The target is a protein annotated as an inner-membrane translocator, possibly a single domain of it. Its site centers on a β-strand, with neighboring helices and loops supplying many charged side chains.

Target sequence: MSDYSYKHPSNVQLNKGHKHTDDFITKKYILKMLRDPQKLKSLIEEHRATPVGRAATRDHGVIQHSQDLQTLLDKLRRGSKENGFVTVCLRRHEDYRVGITTGVRGEPVEITEDSYSSEEACEHAIFLKRINRLLEEYSGEE

Starting minibinder, 63 residues: PTEEEAIEEVKEQAQEILRKARLDGPAEIEDVHEGPEYYRIRAYLYTDPNEELYDAKVYYIPK

In silico complex, binder last:
Amino acid sequence: MSDYSYKHPSNVQLNKGHKHTDDFITKKYILKMLRDPQKLKSLIEEHRATPVGRAATRDHGVIQHSQDLQTLLDKLRRGSKENGFVTVCLRRHEDYRVGITTGVRGEPVEITEDSYSSEEACEHAIFLKRINRLLEEYSGEE
Amino acid sequence: PTEEEAIEEVKEQAQEILRKARLDGPAEIEDVHEGPEYYRIRAYLYTDPNEELYDAKVYYIPK
Repeated sequence: MSDYSYKHPSNVQLNKGHKHTDDFITKKYILKMLRDPQKLKSLIEEHRATPVGRAATRDHGVIQHSQDLQTLLDKLRRGSKENGFVTVCLRRHEDYRVGITTGVRGEPVEITEDSYSSEEACEHAIFLKRINRLLEEYSGEE
Repeated sequence: PTEEEAIEEVKEQAQEILRKARLDGPAEIEDVHEGPEYYRIRAYLYTDPNEELYDAKVYYIPK
């Protein structure tokens, strides 16, 4: 469970009791993975191949993310929704966009020009953007 | 499609994502907005019955 660093309206869960633990896990494990060039490359390629997984798709394969990738994804997806990245489905299977949220429920999403023909490609793009943002947030940390 | 049908389509897509991620949580549909060409629908996806937020997605369903 993670603590969100931004002030947020009602659509983002804040859990102050876990902030210390979340910072510890981020600094101790996640940043180490992201700052190791070979490990980072491996995580990116694993995500590119199976951004969501395929257990419930017509392809029938069960593809589980590695423990390291799952840990990273859990952190990236729990972040603040102020200026957050979301997948916007404009046309199923044809047009997906990276969107930016305000963090306030009911407010519209800014649809960016980052366009993809599949949900998985859009999810991968968002994954990369979230990694970059996390690294910037902790740029003064080792 | 009607607003109700658009909501059901978004629920189906959101539940498919949760199943792919092997999560048992609910998908809540919120922020249904009817525009001239689309319904804009936001889905909040949760990890399990305890409802920790897993992710959020936005869908535009053509009218």

The binder's third strand pairs with the target's strand through backbone hydrogen bonds from binder Val58 and Tyr60. Its helix and other strands reach the surrounding surface. Each mutant is made from, and compared with, the best design so far, called the incumbent; mutated residues are always the binder's. All structures and binding effects here are computed estimates that would need testing by experiment.

## Mutant 1: Asp31Asn and Tyr44Phe

Asp31 hydrogen-bonds to the backbone of target Gly106, and Tyr44 rests against target Arg105. The predicted effect is reduced binding. No reliable pose emerges, so the lost charge and the lost hydroxyl remain equally suspect.

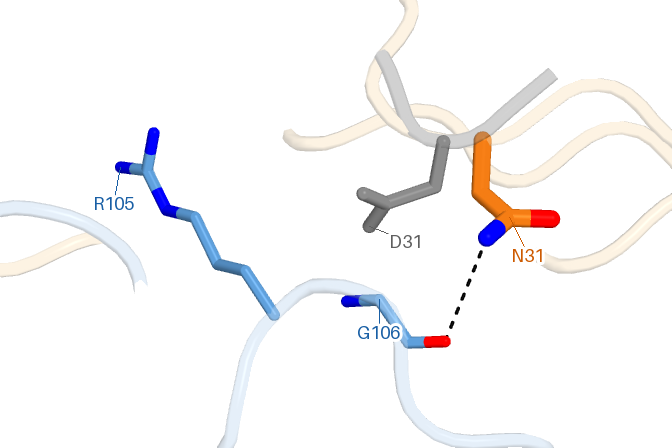
Asp31Asn beside target Arg105 and Gly106, with the old side chain gray, the new one orange and target residues blue. The close-ups each come from a single predicted structure, whose polar contacts are dashed; the text goes by what most predictions agree on, which may be fewer bonds.

## Mutant 2: Arg42Gln and Leu53Ser

Arg42 hydrogen-bonds to the backbone of target Glu107, while loop residue Leu53 grazes target Tyr4, Arg78 and Lys81. Predicted affinity stands above the incumbent's, and both mutations are kept. Neither new side chain makes much contact, but binder Thr47 now meets target Arg77. Shedding a positive charge and a poorly buried hydrophobe may suit this basic surface.

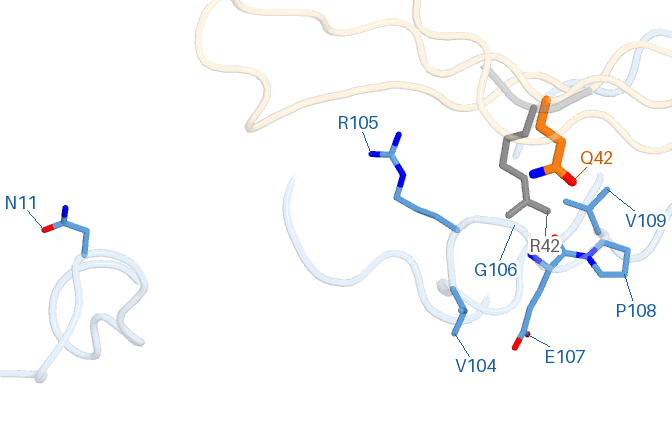
Arg42Gln beside the target segment from Val104 to Val109.

## Mutant 3: Glu9Phe and Arg22Lys

Glu9, in the helix, forms a salt bridge with target Arg92; Arg22 lies against target Val62 and Gln64. The mutant is modelled as a weaker binder, with no dependable pose. Phenylalanine cannot replace the ion pair, although the shorter lysine may also contribute.

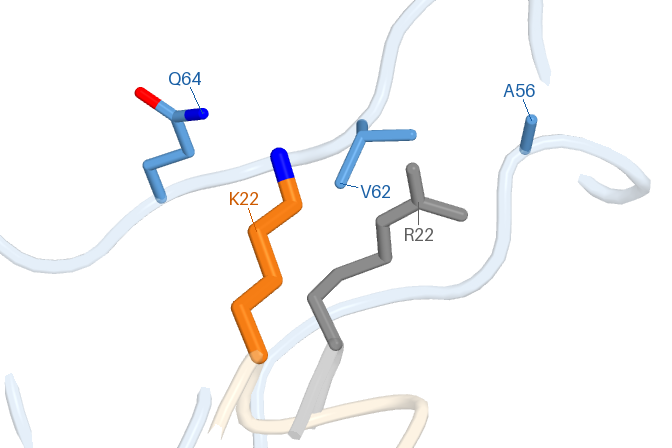
Arg22Lys with target Ala56, Val62 and Gln64.

## Mutant 4: Glu30Arg and Lys57Pro

Glu30 in the first strand pairs with target Arg105, and Lys57 in the third with target Glu123. The computed verdict is strongly detrimental, and no pose is trustworthy. Arginine would face a like charge, while proline removes a positive charge and probably distorts the pairing strand.

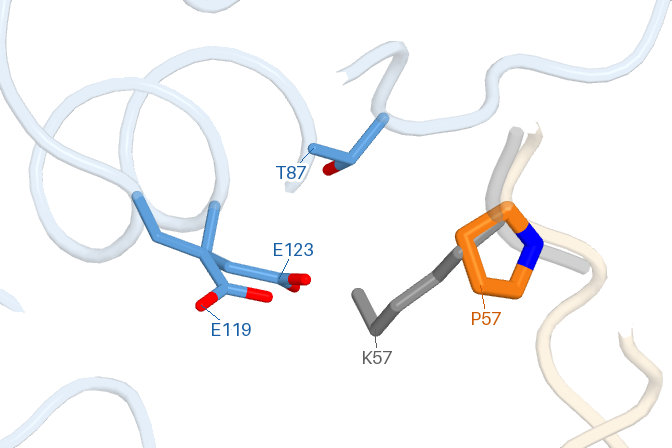
Lys57Pro, laid onto the earlier pose, with target Thr87, Glu119 and Glu123.

## Mutant 5: Arg19Ala and Tyr60Lys

Arg19 only brushes target Ala55, whereas Tyr60 packs against target Val88, Leu90 and Ile111. Predicted affinity falls sharply, and the binder finds no convincing placement. Putting a charge on that hydrophobic patch is the likelier cause.

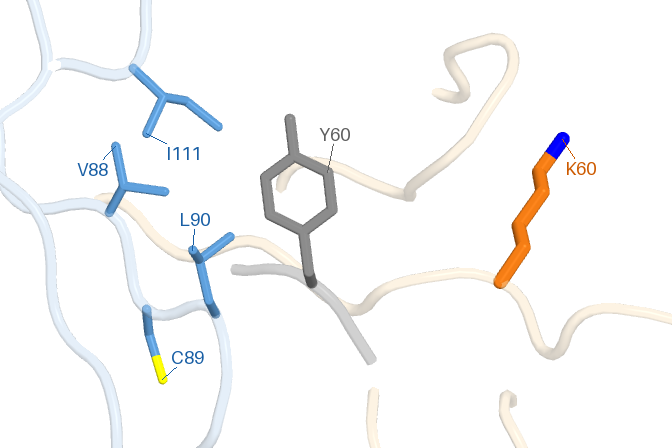
Tyr60Lys, laid onto the earlier pose, with target Val88, Cys89, Leu90 and Ile111.

## Mutant 6: Glu30Leu and Asp55Ser

Glu30 pairs with target Arg105; Asp55 bridges target Arg77 and Arg130 but lies near target Glu123. The prediction is reduced binding. In a shifted pose, Leu30 packs against Arg105 and Ser55 hydrogen-bonds to Glu123. These neutral contacts, even with a new salt bridge from binder Lys57 to target Glu119, apparently cannot repay the lost ion pairs.

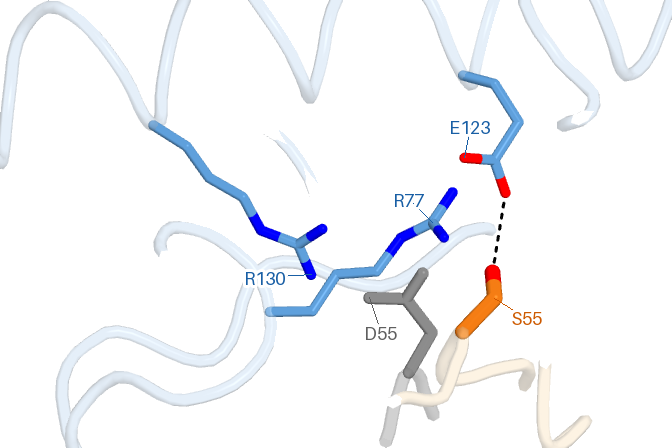
Asp55Ser with target Arg77, Glu123 and Arg130.

## Mutant 7: Arg40Lys and Tyr54Leu

Arg40 leans on target Pro108, and Tyr54 lies against target Lys81, also bonding to it through the backbone. Computed affinity stands far below the incumbent's. No credible pose remains; leucine may be a poor substitute for a flat ring along the lysine chain, but the mutations cannot be separated.

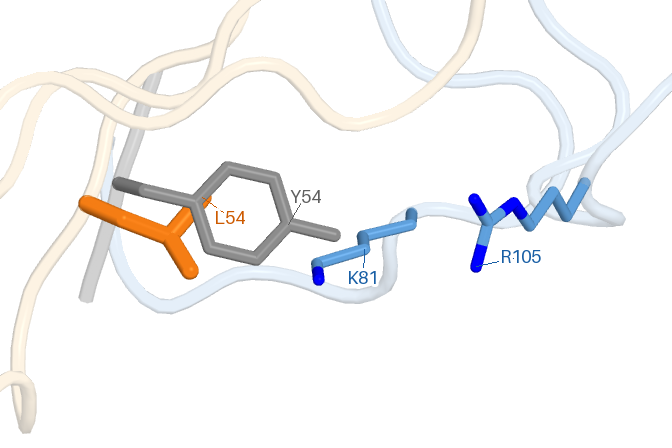
Tyr54Leu with target Lys81 and Arg105.

## Mutant 8: Lys20Ser and Glu30Leu

Lys20 packs against target Val52 and shares a backbone hydrogen bond with target Arg54; Glu30 pairs with target Arg105. The mutant is expected to bind more weakly. The pose shifts, leaving Ser20 and Leu30 with backbone hydrogen bonds only. Losing the charge at position 30 is a plausible cost, as is losing the lysine's packing.

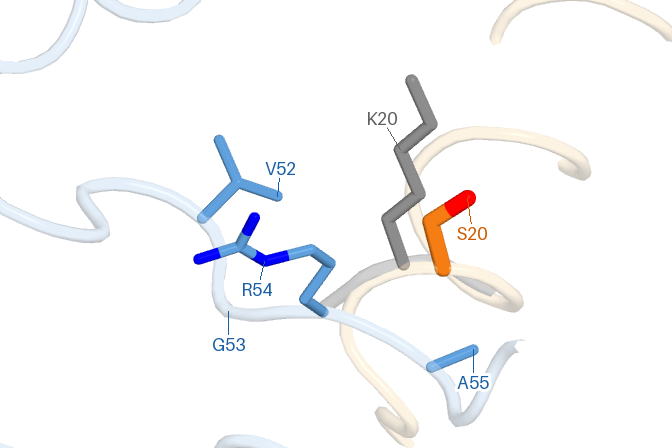
Lys20Ser beside the target loop from Val52 to Ala55.

## Mutant 9: Gln13Arg and Asp55Glu

Gln13, in the helix, touches target Arg92, and Asp55 bridges target Arg77 and Arg130 close to target Glu123. The computed verdict is beneficial, and this mutant becomes the incumbent. Glu55 keeps both salt bridges without crowding Glu123, perhaps through its longer reach. The pose shifts, moving binder Tyr44 from target Arg105 to Lys81. Arg13 packs against Arg92 despite their like charges, so its contacts suggest no clear benefit.

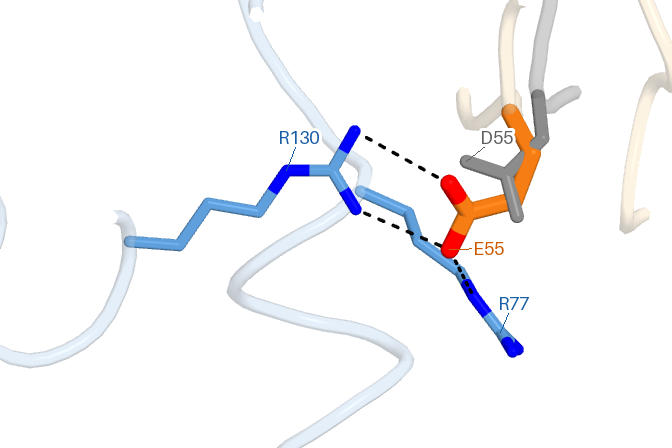
Asp55Glu with target Arg77 and Arg130.

## Mutant 10: Tyr46Phe and Glu52Ala

Tyr46, in the second strand, hydrogen-bonds to target Lys81; Glu52 skims target Arg77, Arg78 and Gly79. Modelled affinity drops steeply. Neither replacement holds a steady contact, and binder Ala56 loses its backbone pairing with target Thr87. The hydroxyl, the acid near the arginines, or both may help hold the strands together.

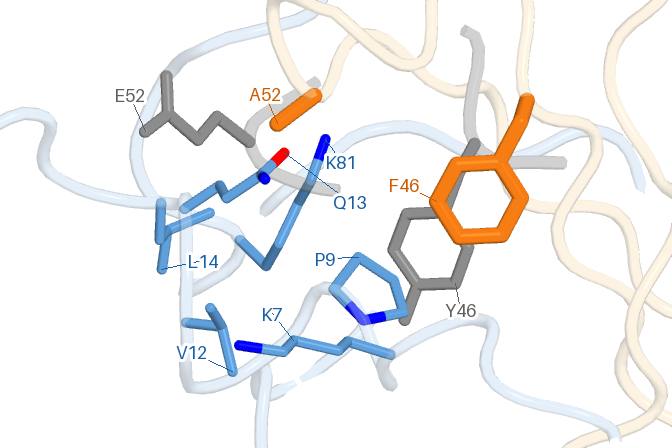
Tyr46Phe and Glu52Ala with target residues including Val12, Gln13, Leu14 and Lys81.

## Mutant 11: Glu55Asp and Lys57Tyr

Glu55 bridges target Arg77 and Arg130, while Lys57 bridges target Glu119 and Glu123. Binding is predicted to be much reduced. In a shifted pose Asp55 retains its partners, and Tyr57 touches target Thr87 and hydrogen-bonds to Glu123. A neutral ring probably serves this acidic patch less well than lysine.

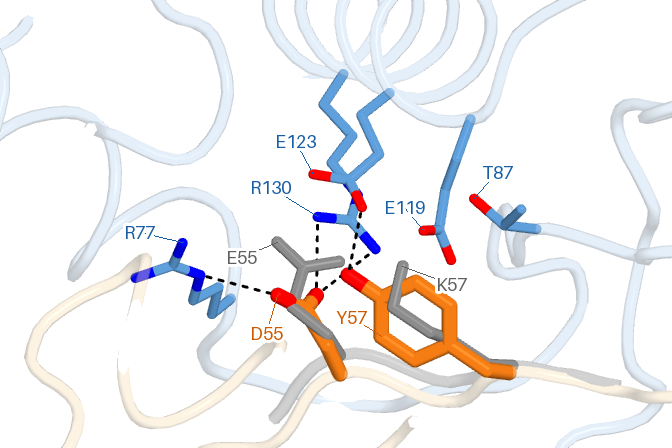
Glu55Asp and Lys57Tyr with target Arg77, Thr87, Glu119, Glu123 and Arg130.

## Mutant 12: Ile17Leu and Lys57Tyr

Ile17, in the helix, lightly touches target Val52 and Glu119; Lys57 pairs with target Glu119 and Glu123. Predicted affinity lies well beneath the incumbent's. Leu17 remains marginal, and Tyr57 again trades salt bridges for packing and a hydrogen bond. The repetition strengthens the case for a positive charge here, without isolating it.

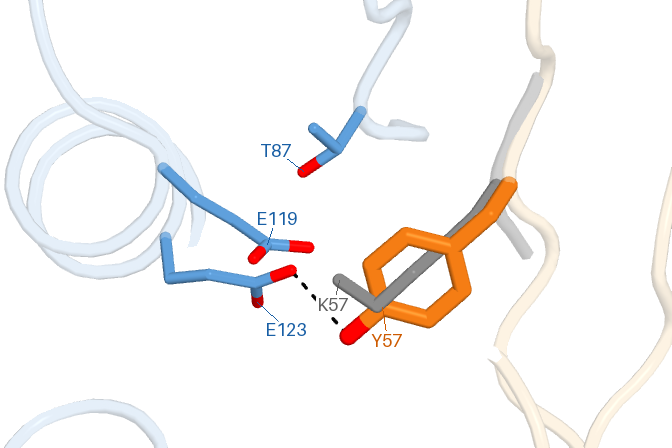
Lys57Tyr with target Thr87, Glu119 and Glu123.

## Mutant 13: Tyr44Trp and Asn50Tyr

Tyr44 packs against target Lys81, and loop residue Asn50 grazes target Ser10 and Val12. The mutant is modelled as a severely compromised binder. Trp44 finds no steady partner, Tyr50 just reaches target Tyr6, and binder Tyr54 and Ala56 lose backbone hydrogen bonds. The added bulk may push the third strand out of place.

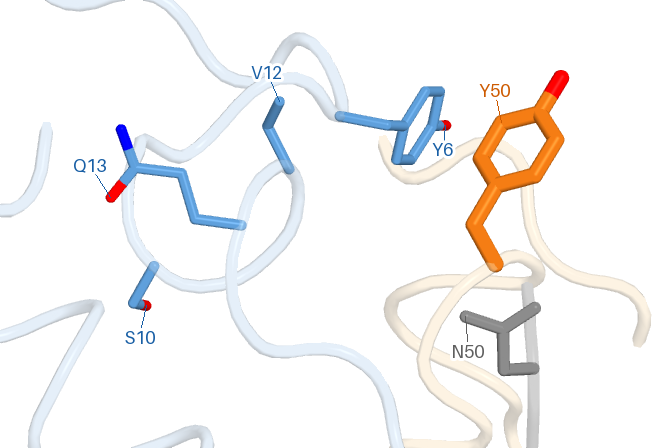
Asn50Tyr with target Tyr6, Ser10, Val12 and Gln13.

## Mutant 14: Asp31Arg and Glu52Ala

Asp31 bonds to the backbone of target Gly106, and Glu52 lies loosely by target Arg77 and Arg78. The computed effect is highly detrimental, with no reliable pose. Both mutations make the binder more positive near target arginines, which suggests an electrostatic penalty.

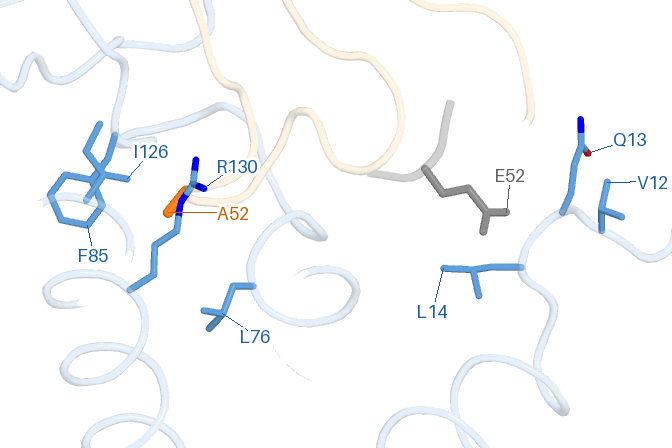
Glu52Ala, laid onto the earlier pose, with target residues including Leu14, Leu76, Phe85 and Arg130.

## Mutant 15: Tyr54Phe and Glu55Gln

Tyr54 packs against target Lys81 and hydrogen-bonds to the backbones of target Arg77 and Ser80; Glu55 bridges target Arg77 and Arg130. Predicted affinity decreases. Phe54 keeps the packing but loses the Ser80 bond, and Gln55 turns to target Glu123. With shapes nearly preserved, the missing hydroxyl and charge are the likely costs.

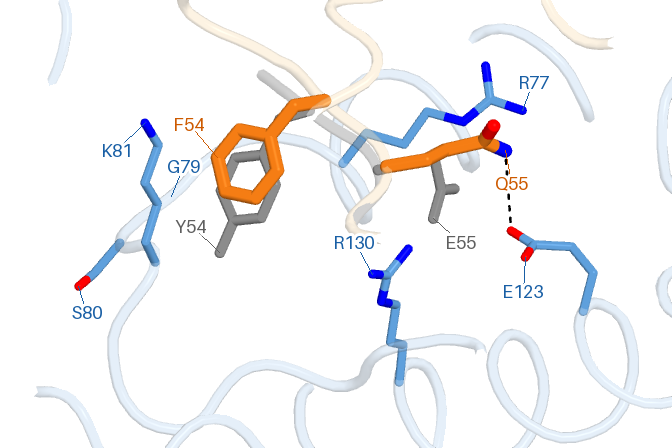
Tyr54Phe and Glu55Gln with target Arg77, Ser80, Lys81, Glu123 and Arg130.

## Mutant 16: Arg13Ile and Ile17Val

Arg13 lies against target Arg92, and Ile17 brushes target Val52 and Glu119. The prediction is weaker binding. Ile13 still touches Arg92, now without repulsion, and Val17 stays peripheral, so local contacts do not explain the result. The pose shifts, and β-branched residues may suit the helix poorly.

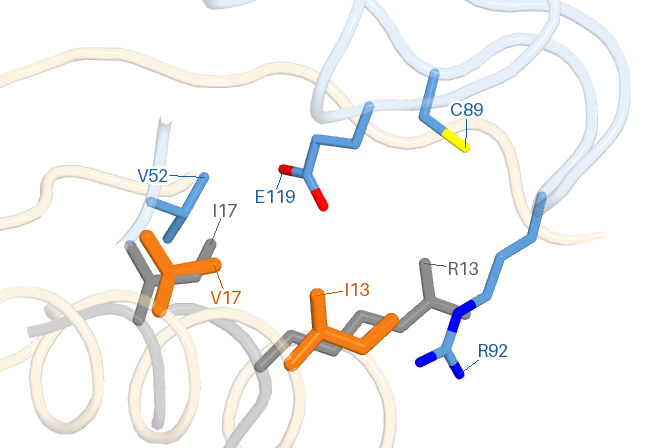
Arg13Ile and Ile17Val with target Val52, Cys89, Arg92 and Glu119.

## Mutant 17: Tyr44Glu and Thr47Trp

Tyr44 rests on target Lys81, and loop residue Thr47 on target Arg77. Computed affinity stands far below the incumbent's. Glu44 makes no lasting contact; Trp47 stays on Arg77, but binder Ser53 and Tyr54 lose their hold on that residue as the pose shifts. The indole may crowd them out, and an acid does not appear to replace the tyrosine's packing.

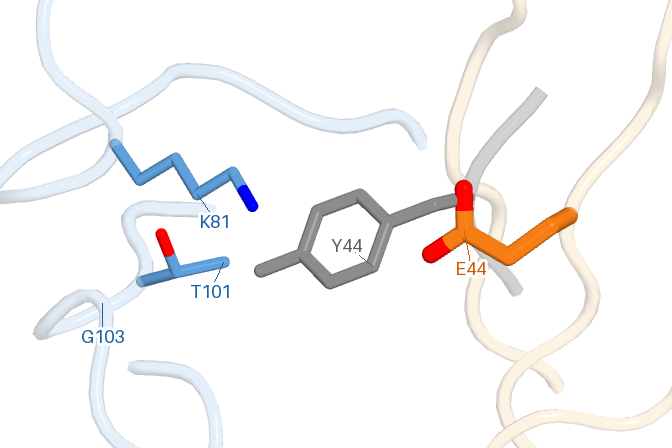
Tyr44Glu with target Lys81, Thr101 and Gly103.

## Mutant 18: Asn50Tyr and Tyr60Trp

Asn50 skims target Ser10 and Val12, while Tyr60 covers target Val88, Leu90 and Ile111. The mutant is predicted to be a much poorer binder, and its placement is uncertain. Tryptophan may be too large for the patch, but Asn50Tyr also accompanied a steep loss in mutant 13.

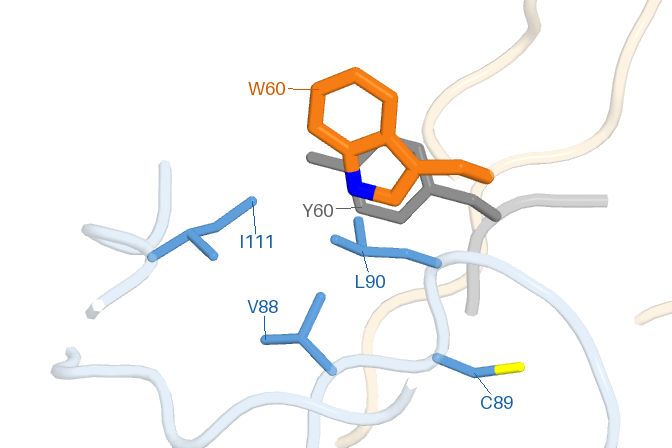
Tyr60Trp with target Val88, Cys89, Leu90 and Ile111.

## Mutant 19: Pro1Met and Ala21Gly

Pro1 has no steady contact, and Ala21, in the helix, packs against target Val52. The computed verdict is beneficial, and both mutations are carried forward. Met1 remains free, Gly21 only grazes Val52, and binder Lys57 gains packing on target Thr87. Removing the methyl may let the binder settle, though the contacts offer no clear explanation.

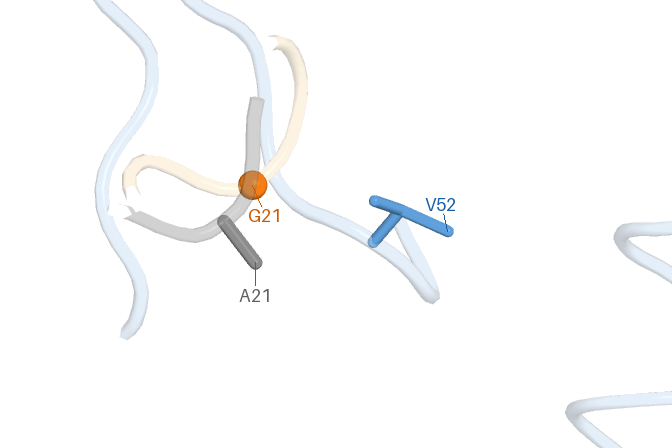
Ala21Gly beside target Val52.

## What the target wants

The best design is mutant 19, which carries Pro1Met, Gln13Arg, Ala21Gly, Arg42Gln, Leu53Ser and Asp55Glu. It is predicted to bind far better than the start, with a confidently modelled interface.

Final sequence: MTEEEAIEEVKERAQEILRKGRLDGPAEIEDVHEGPEYYRIQAYLYTDPNEESYEAKVYYIPK

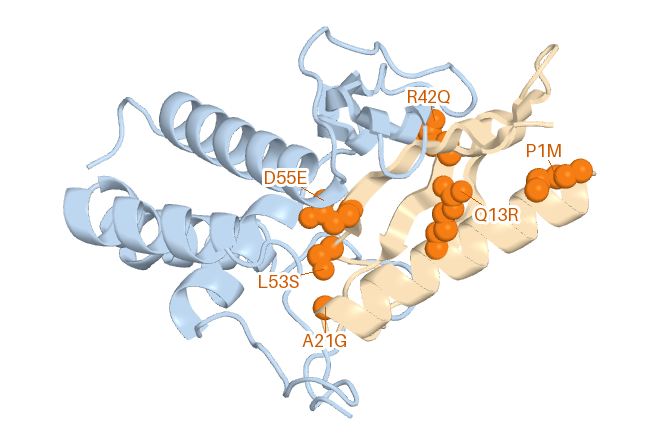
The final complex, with the target pale blue, the binder pale orange and side chains that differ from the start as orange spheres.

Because mutations came in pairs, individual preferences are inferences. The predictions favor an intact third strand, paired through its backbone with target Thr87 and Cys89. Binder Val58 and Tyr60 cover the hydrophobic surface around target Val88, and tyrosine fares best of the residues tried at position 60.

Around this core, they favor matched charges: an acid at binder position 55, preferably glutamate, for target Arg77 and Arg130; lysine at 57 for target Glu119 and Glu123; and glutamate at 30 for target Arg105. Binder Asp31 and Glu52 also appear worth keeping, as do Tyr44, Tyr46 and Tyr54, which surround target Lys81 with rings and hydroxyls.

The predictions disfavor proline in the pairing strand, charge on the hydrophobic patch, neutralized salt bridges, and bulkier aromatics at binder positions 44, 47, 50 and 60. At the rim, smaller side chains such as the binder's Gly21, Gln42 and Ser53 accompany predicted gains.